User: A lone tryptophan lies in the helix-and-strand site on this target, an SDR family oxidoreductase from the Terrabacteria group, or possibly one domain of it. What makes a nanobody suit that site?

Target: MRRQWACELGPHGVRVVTLRTGGIPESMPDVTETAPFRQQMTDATLLGRPATLADVGRVAAFVVSDHARTLTSTQVNISCGALVD

Starting nanobody: QVQLQESGGGLVQAGGSLRLSCAASGNVDSINIHGWYRQAPGKERELVASIYSDGGTEYADSVKGRFTISRDNAKNTVYLQMNSLKPEDTAVYYCAAIRIPPRGPGGYEYIVISYWGQGTQVTVSS

Structure prediction before any mutation:
Amino acid sequence: MRRQWACELGPHGVRVVTLRTGGIPESMPDVTETAPFRQQMTDATLLGRPATLADVGRVAAFVVSDHARTLTSTQVNISCGALVD
Amino acid sequence: QVQLQESGGGLVQAGGSLRLSCAASGNVDSINIHGWYRQAPGKERELVASIYSDGGTEYADSVKGRFTISRDNAKNTVYLQMNSLKPEDTAVYYCAAIRIPPRGPGGYEYIVISYWGQGTQVTVSS
């Protein structure tokens, strides 16, 4: 179901894309208390590794380029298979 | 709102250098990524270089070793140093600011929001 609308920021138009990342262990504190949860995020992936913050940034930079111009009002799954569409 | 203003474009001979500037104003603390994009006549706008909030950088293969992106946080300004320019670098160069706020709990979804400058022409003559 569509969750987001195109956002207009003046005359140039703005495409709105949601990135579905799955769990990102890197964003959690790297301490003993979070280790099981961080490992669970990794174990949920089909690629054997979760997305990193750098991965999210690289995809975001691509999504705003004209090479991705058809993507709007949609979700892009970059969870390494942790989230199944 | 984020407003971006590019400057520093112009005409230069092949082998020369230019430095582009992108001054950001408005809600600048929310920006996660700054990028430089370029669009040559008849072509799609492509990513040239990006700089992330942690200082990491990425470059298109066609500009690696020749272009350097950097940021001055005190001035809210991002730069693109372009060395060893080639005629193939001729394009309008656009600065972009990209926000990727989380959407919902757990951080599993992020919204990509971009803001663009007006562009600055770079012309490299042979």
């Amino acid at each position: 179901m569509r969750r987001q609308w195109a956002c207009e920021l003046g005359p140039h138009g703005v495409r709105v894309v949601t990135l579905r990342t799955g769990g990102i262990p890197e964003s959690m504190p790297d301490v003993t208390e979070t280790a099981p949860f961080r490992q669970q995020m990794t174990d949920a992936t089909l690629l054997g590794r979760p997305a990193t913050l750098a991965d999210v940034g690289r995809v975001a930079a691509f999504v705003v380029s004209d090479h991705a111009r058809t993507l709007t009002s949609t979700q892009v799954n970059i969870s390494c298979g942790a989230l199944v569409d | 709102q984020v407003q971006l203003q590019e400057s520093g474009g112009g005409l230069v001979q092949a082998g020369g250098s230019l430095r582009l500037s992108c001054a950001a104003s408005g809600n600048v603390d929310s920006i996660n990524i700054h990028g430089w994009y370029r669009q040559a006549p008849g072509k799609e706008r492509e990513l040239v270089a990006s700089i992330y909030s942690d200082g990491g950088t990425e470059y298109a293969d066609s500009v690696k070793g020749r272009f350097t992106i950097s940021r001055d946080n005190a001035k809210n300004t991002v730069y693109l140093q372009m060395n060893s320019l080639k005629p193939e670098d001729t394009a309008v160069y656009y600065c972009a600011a990209i926000r990727i706020p989380p959407r919902g709990p757990g951080g599993y979804e992020y919204i990509v929001i971009s803001y663009w400058g007006q562009g600055t022409q770079v012309t490299v003559s042979s």

Reply: We can judge each variant against the working design, the best so far. All structures and outcomes here are computed, and none has been confirmed by experiment. Numbering runs sequentially along each chain, without an antibody scheme.

User: In CDR3, Ile98 rests on target Val64, and Ile113 has no steady contact. Binder Val112 pairs backbones with target Val17 and touches Leu19 and Ala60. Is I98Y/V112G/I113D bad news for binding?

Reply: Yes, it is predicted to be bad news. No reliable pose emerges, so contacts cannot show which mutation is responsible.

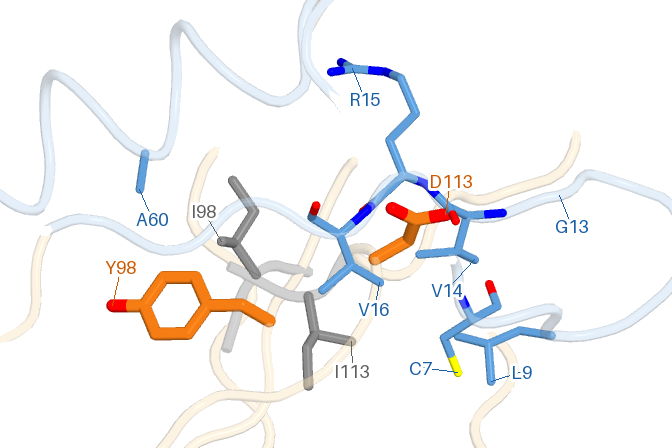
I98Y/I113D laid onto the earlier pose near target Val14, Val16 and Ala60, with old side chains gray, new ones orange and target residues blue. Dashes in these pictures mark polar contacts in a single prediction; only those that persist from model to model count as bonds in the text.

User: Binder Tyr108 pairs backbones with target Thr21 and covers Gly22 and Gly23. Binder Val112 lies against target Leu19 and Ala60, and Ser114 against target Val64. Describe the change in predicted affinity from Y108R/V112I/S114I.

Reply: Predicted affinity falls sharply. The nanobody cannot be placed with confidence, leaving the cause open.

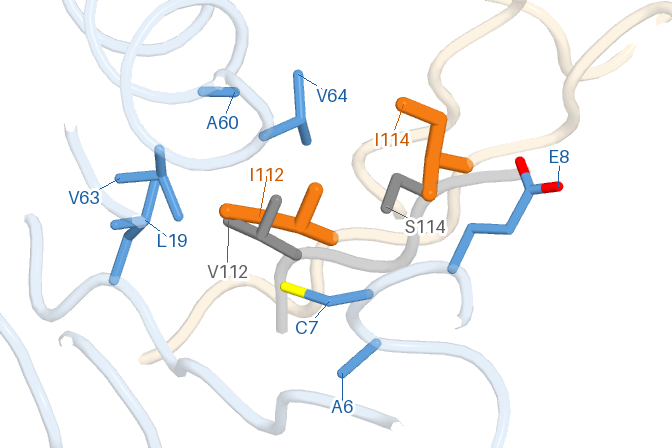
V112I/S114I near target Leu19, Ala60, Val63 and Val64.

User: Binder Gly107 has no regular partner, Tyr108 follows target Thr21 to Gly23, and Glu109 touches target Thr18 and forms a salt bridge with Arg20. Rate G107S/Y108M/E109W as positive, negative or null for affinity.

Reply: Negative, by prediction. The pose is uncertain, so the loss of the charge pair is only one possible cause.

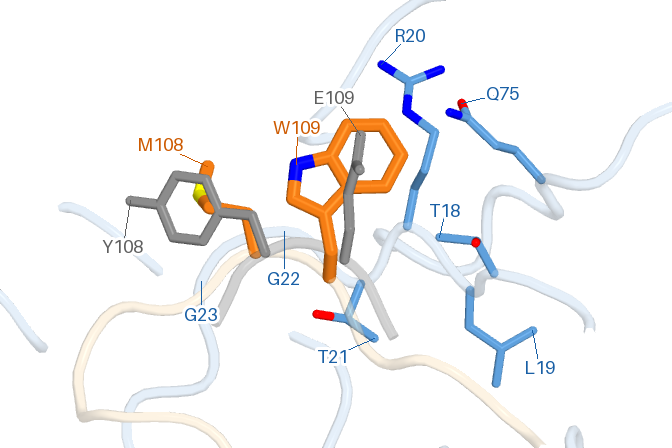
Y108M/E109W beside target Thr18 through Gly23.

User: Ile33 in CDR1 sits against target Gly57. Is I33T bad news?

Reply: No, it is good news for predicted binding, and I33T enters the working design. Thr33 only grazes Gly57, while binder Asn32 gains a hydrogen bond to the target's Leu53 backbone and binder Tyr52 reaches target Ala54 and Arg58. Glycine leaves the helix backbone exposed, and a smaller partner may let neighboring residues settle closer.

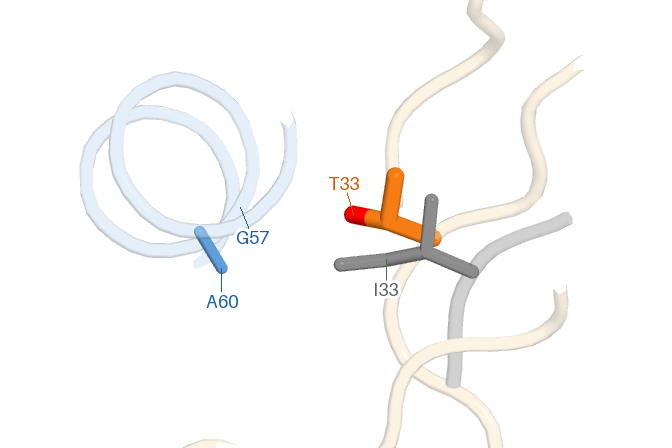
I33T beside target Gly57 and Ala60.

User: Tyr115 in CDR3 makes no lasting target contact. How does predicted affinity change with Y115V?

Reply: It falls. Valine finds no partner either, while binder Ile98 loses target Val64 and binder Val112 loses its backbone bond to target Val17. The tyrosine may support the loop's shape.

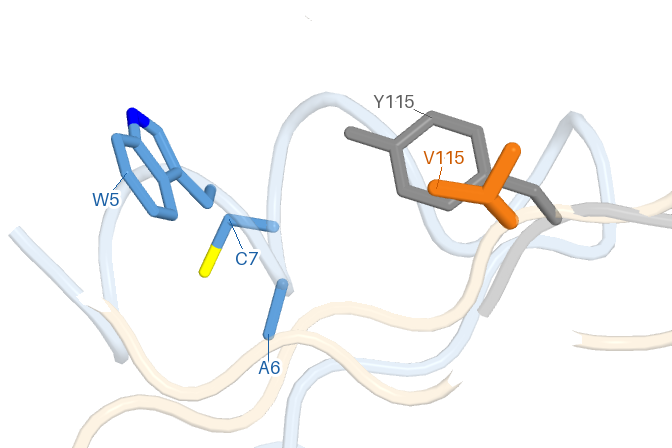
Y115V near target Trp5, Ala6 and Cys7.

User: Tyr52 in CDR2 lies across target Ala54, Gly57 and Arg58. Rate Y52K for affinity.

Reply: Most likely negative, as modelled. Lysine holds no steady contact, and the pose shifts. Despite new contacts elsewhere, binder Tyr37 loses target Ala61 and Val64. A flexible, positive side chain is probably a poor substitute for a ring beside an arginine.

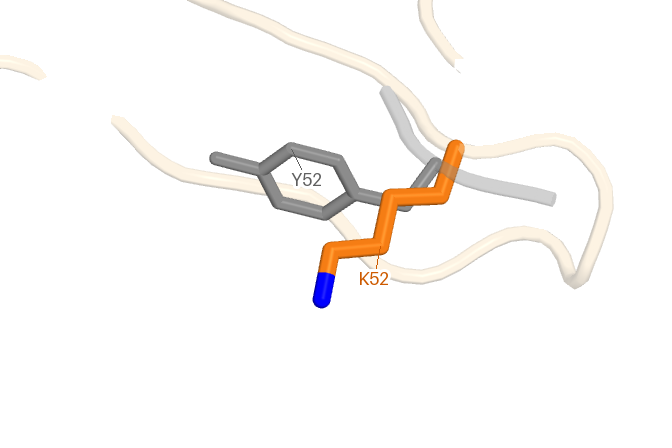
Y52K with the old binder laid onto the new pose, and no target residue close enough to draw.

User: Binder Tyr108 now touches target Leu83 as well as Thr21 to Gly23, while binder Tyr115 has no steady partner. Is Y108L/Y115I bad news?

Reply: Yes, predicted binding weakens. In a shifted pose, Leu108 keeps target Thr21 and Gly22 but loses Gly23 and Leu83, and Ile115 meets target Val14. Either mutation could be responsible.

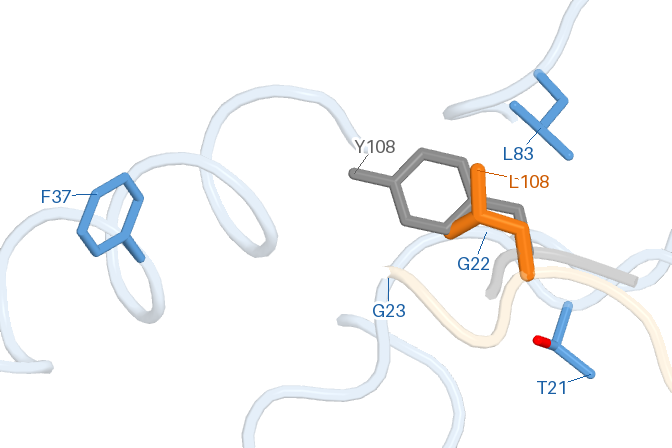
Y108L near target Thr21, Gly22, Gly23 and Leu83.

User: Binder Tyr52 spans target Ala54, Gly57 and Arg58, Tyr108 covers the target's glycine pair, and Ile111 skims target Val16 to Thr18. Describe the effect of Y52F/Y108S/I111Q.

Reply: Predicted affinity drops. Phe52 loses target Ala54. Ser108 adds a backbone bond to target Gly22 but gives up Gly23 and Leu83, and Gln111 remains marginal. Reduced packing may outweigh the added bond.

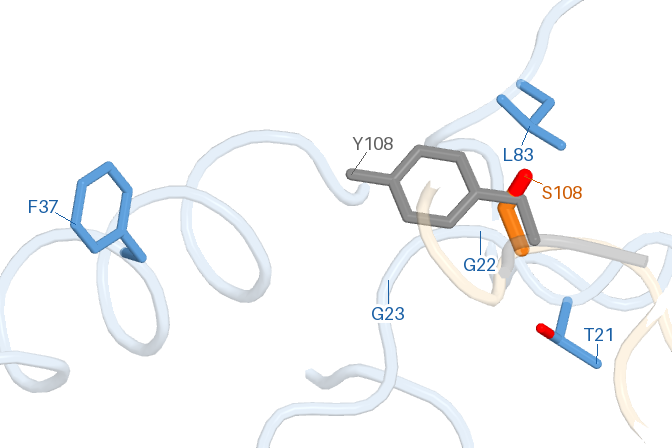
Y108S near target Thr21, Gly22, Gly23 and Leu83.

User: Binder Ile98 contacts target Ala60, Ala61 and Val64, and binder Ser114 shares that valine. Rate I98V/S114F.

Reply: The expected effect is negative. Val98 keeps only Ala60, while Phe114 still touches Val64. The pose moves, and binder Glu109 stops packing against target Thr18 and Arg20. Shorter reach at one position or extra bulk at the other could explain it.

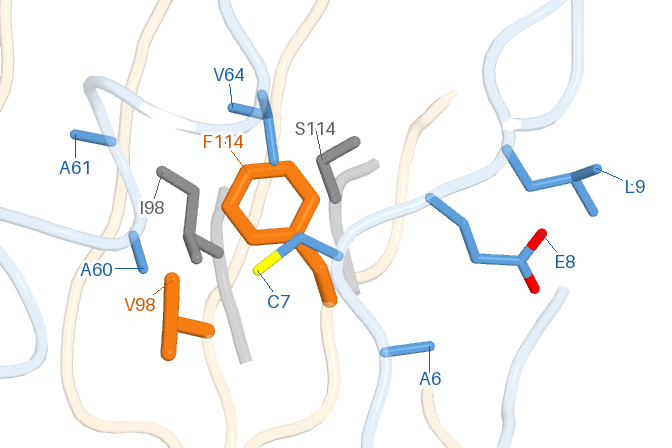
I98V/S114F near target Cys7, Ala60, Ala61 and Val64.

User: Is S114L alone bad news, given that serine's contact with target Val64?

Reply: Yes, for predicted affinity it is. Leucine touches target Cys7 and Val64, but the pose shifts, separating binder Tyr52, Ile98 and Glu109 from target Ala54, Val64 and Thr18, respectively. Both leucine and phenylalanine here accompany a displaced pose, suggesting limited room.

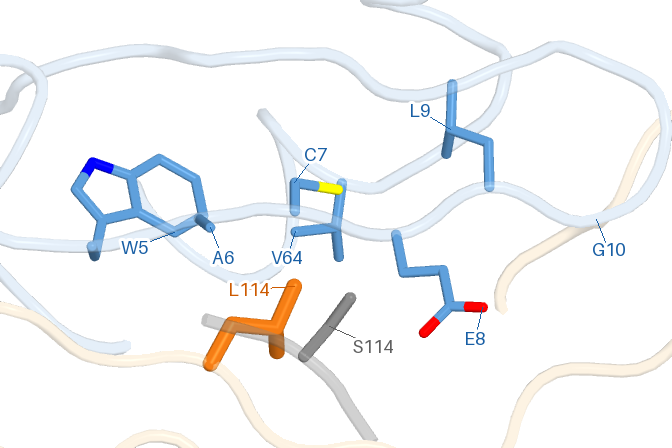
S114L near target Cys7 and Val64.

User: Binder Tyr108 contacts target Thr21 to Gly23 and Leu83, and binder Ile111 brushes target Val16 to Thr18. What does Y108Q/I111H do to predicted affinity?

Reply: It falls. His111 hydrogen-bonds to target Thr18, but Gln108 only grazes target Leu19. Losing the backbone pairing with target Thr21 may cost more than the histidine returns.

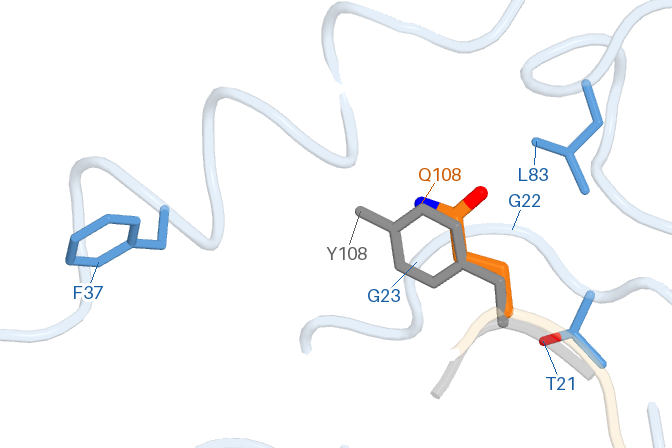
Y108Q near target Thr21, Gly22, Gly23 and Leu83.

User: Asp54 in CDR2 touches target Ala54 and forms a salt bridge with target Arg58. Arg103 in CDR3 hydrogen-bonds to target Thr18. Rate D54N/R103L.

Reply: Positive, by prediction, and both join I33T in the working design. The pose shifts, with Asn54 hydrogen-bonding to target Glu26 and touching Leu53, and Leu103 meeting target Trp5. Binder Glu109 switches its salt bridge from target Arg20 to Arg2. A neutral amide plausibly suits the nearby glutamate, and leucine a nonpolar surface, but neither mutation can take sole credit.

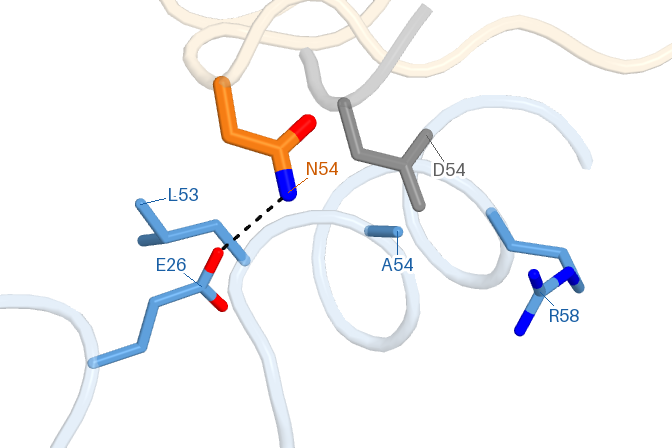
D54N among target Glu26, Leu53, Ala54 and Arg58.

User: Tyr110 in CDR3 pairs backbones with target Leu19 and leans on Thr21. Is Y110F bad news?

Reply: Yes, modelled binding is weaker. Phe110 keeps the backbone bond and packs against target Leu19 and Val56 instead. Binder Leu103 gains contacts, but binder Ile100 loses target Ala60 and Tyr108 loses the target's glycine pair. Removing the hydroxyl may reseat the ring at its neighbors' expense.

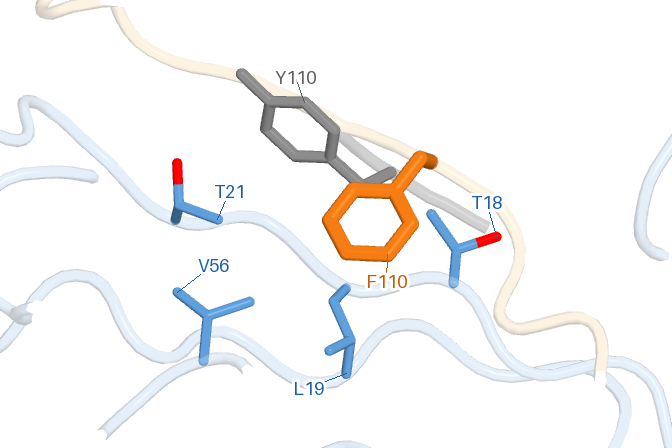
Y110F near target Leu19, Thr21 and Val56.

User: Glu58 in CDR2 packs and pairs charges with target Arg58. Binder Tyr108 covers target Gly22, Gly23 and Leu83, and Tyr110 touches target Thr21. Describe the change from E58D/Y108G/Y110F.

Reply: Predicted affinity rises, and the working design takes all three. Asp58 keeps the salt bridge, Gly108 holds target Thr21 through its backbone, and Phe110 again meets target Leu19 and Val56. Since Y110F loses alone, its context matters. Glycine may let the loop accommodate the ring, though the shorter acid could also contribute.

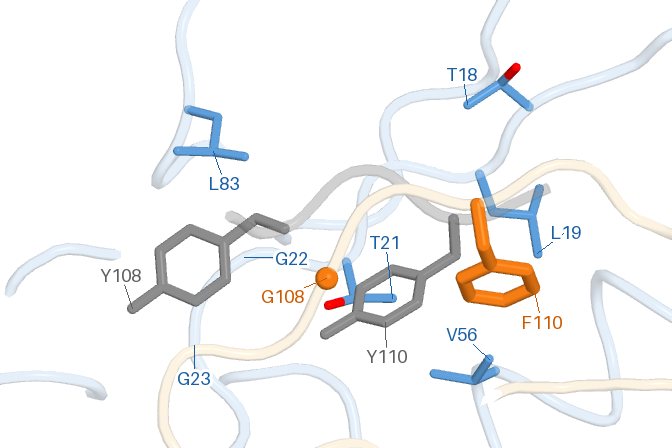
Y108G/Y110F near target Leu19, Thr21, Gly22 and Val56.

User: Binder Thr33 now rests against target Gly57. Rate T33R.

Reply: Strongly negative for predicted affinity. Arg33 adds a hydrogen bond to that glycine's backbone, but binder Tyr52 loses target Arg58 and binder Asn54 loses its bond to target Glu26. A long, positive side chain probably disturbs CDR2, consistent with threonine also outperforming the larger isoleucine.

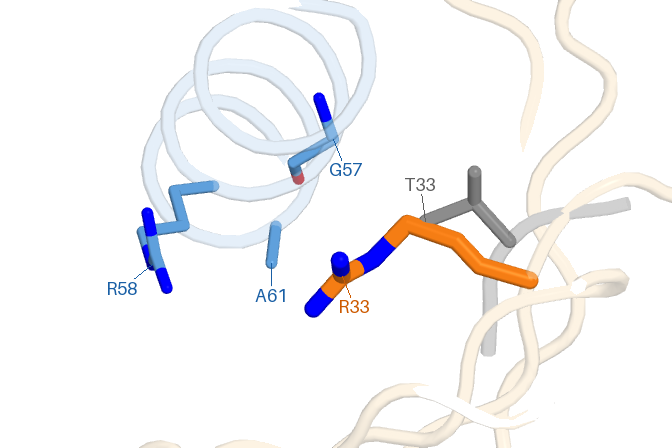
T33R beside target Gly57, Arg58 and Ala61.

User: Binder Phe110 sits against target Leu19 and Val56. Is F110N bad news?

Reply: Yes, binding is expected to weaken. Asn110 retains the backbone bond to Leu19 but packs against neither residue. A small polar amide apparently cannot replace the packing an aromatic ring supplies.

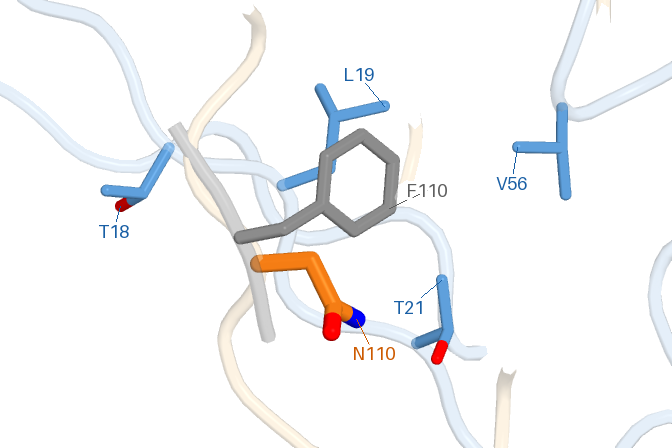
F110N near target Leu19, Thr21 and Val56.

User: Which design comes out best overall?

Reply: The one carrying I33T/D54N/E58D/R103L/Y108G/Y110F, whose predicted binding is far better than the start's.

Its sequence: QVQLQESGGGLVQAGGSLRLSCAASGNVDSINTHGWYRQAPGKERELVASIYSNGGTDYADSVKGRFTISRDNAKNTVYLQMNSLKPEDTAVYYCAAIRIPPLGPGGGEFIVISYWGQGTQVTVSS

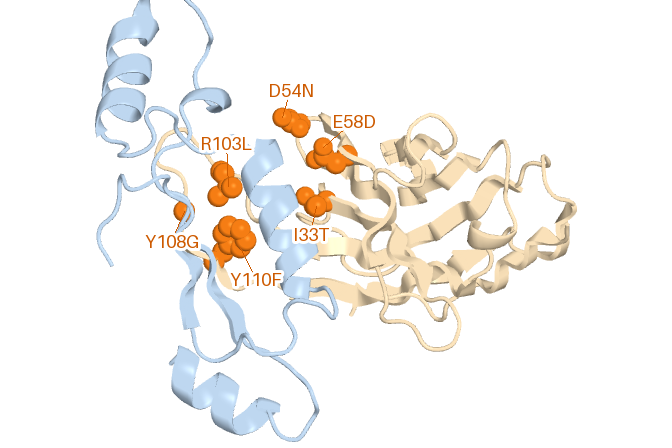
The whole final complex, with the target pale blue, the binder pale orange and side chains that differ from the start as orange spheres.

User: What does this target want from a binder?

Reply: The predictions favor a CDR3 that runs alongside the target's strand, with binder Gly108, Phe110 and Val112 pairing backbones with target Thr21, Leu19 and Val17. Nonpolar side chains at binder positions 98, 100, 103, 110 and 112 cover the target helix from Leu53 to Val64, while binder Ile111 meets target Trp5. Phenylalanine at 110 beats tyrosine only in company with Gly108 and Asp58.

Around that core, binder acids face target arginines: Glu44 with Arg69, Asp58 with Arg58, and Glu109 with Arg2 and Arg20. The favored binder also has a small Thr33 and an aromatic Tyr52 over target Gly57, and a neutral Asn54 beside target Glu26.

On the binder, the predictions argue against long positive side chains at 33 and 52, bulk at 114, a small polar residue at 110, and trading Tyr115 for a branched aliphatic residue. They tend to favor the fit of the whole interface over one new contact that unsettles its neighbors.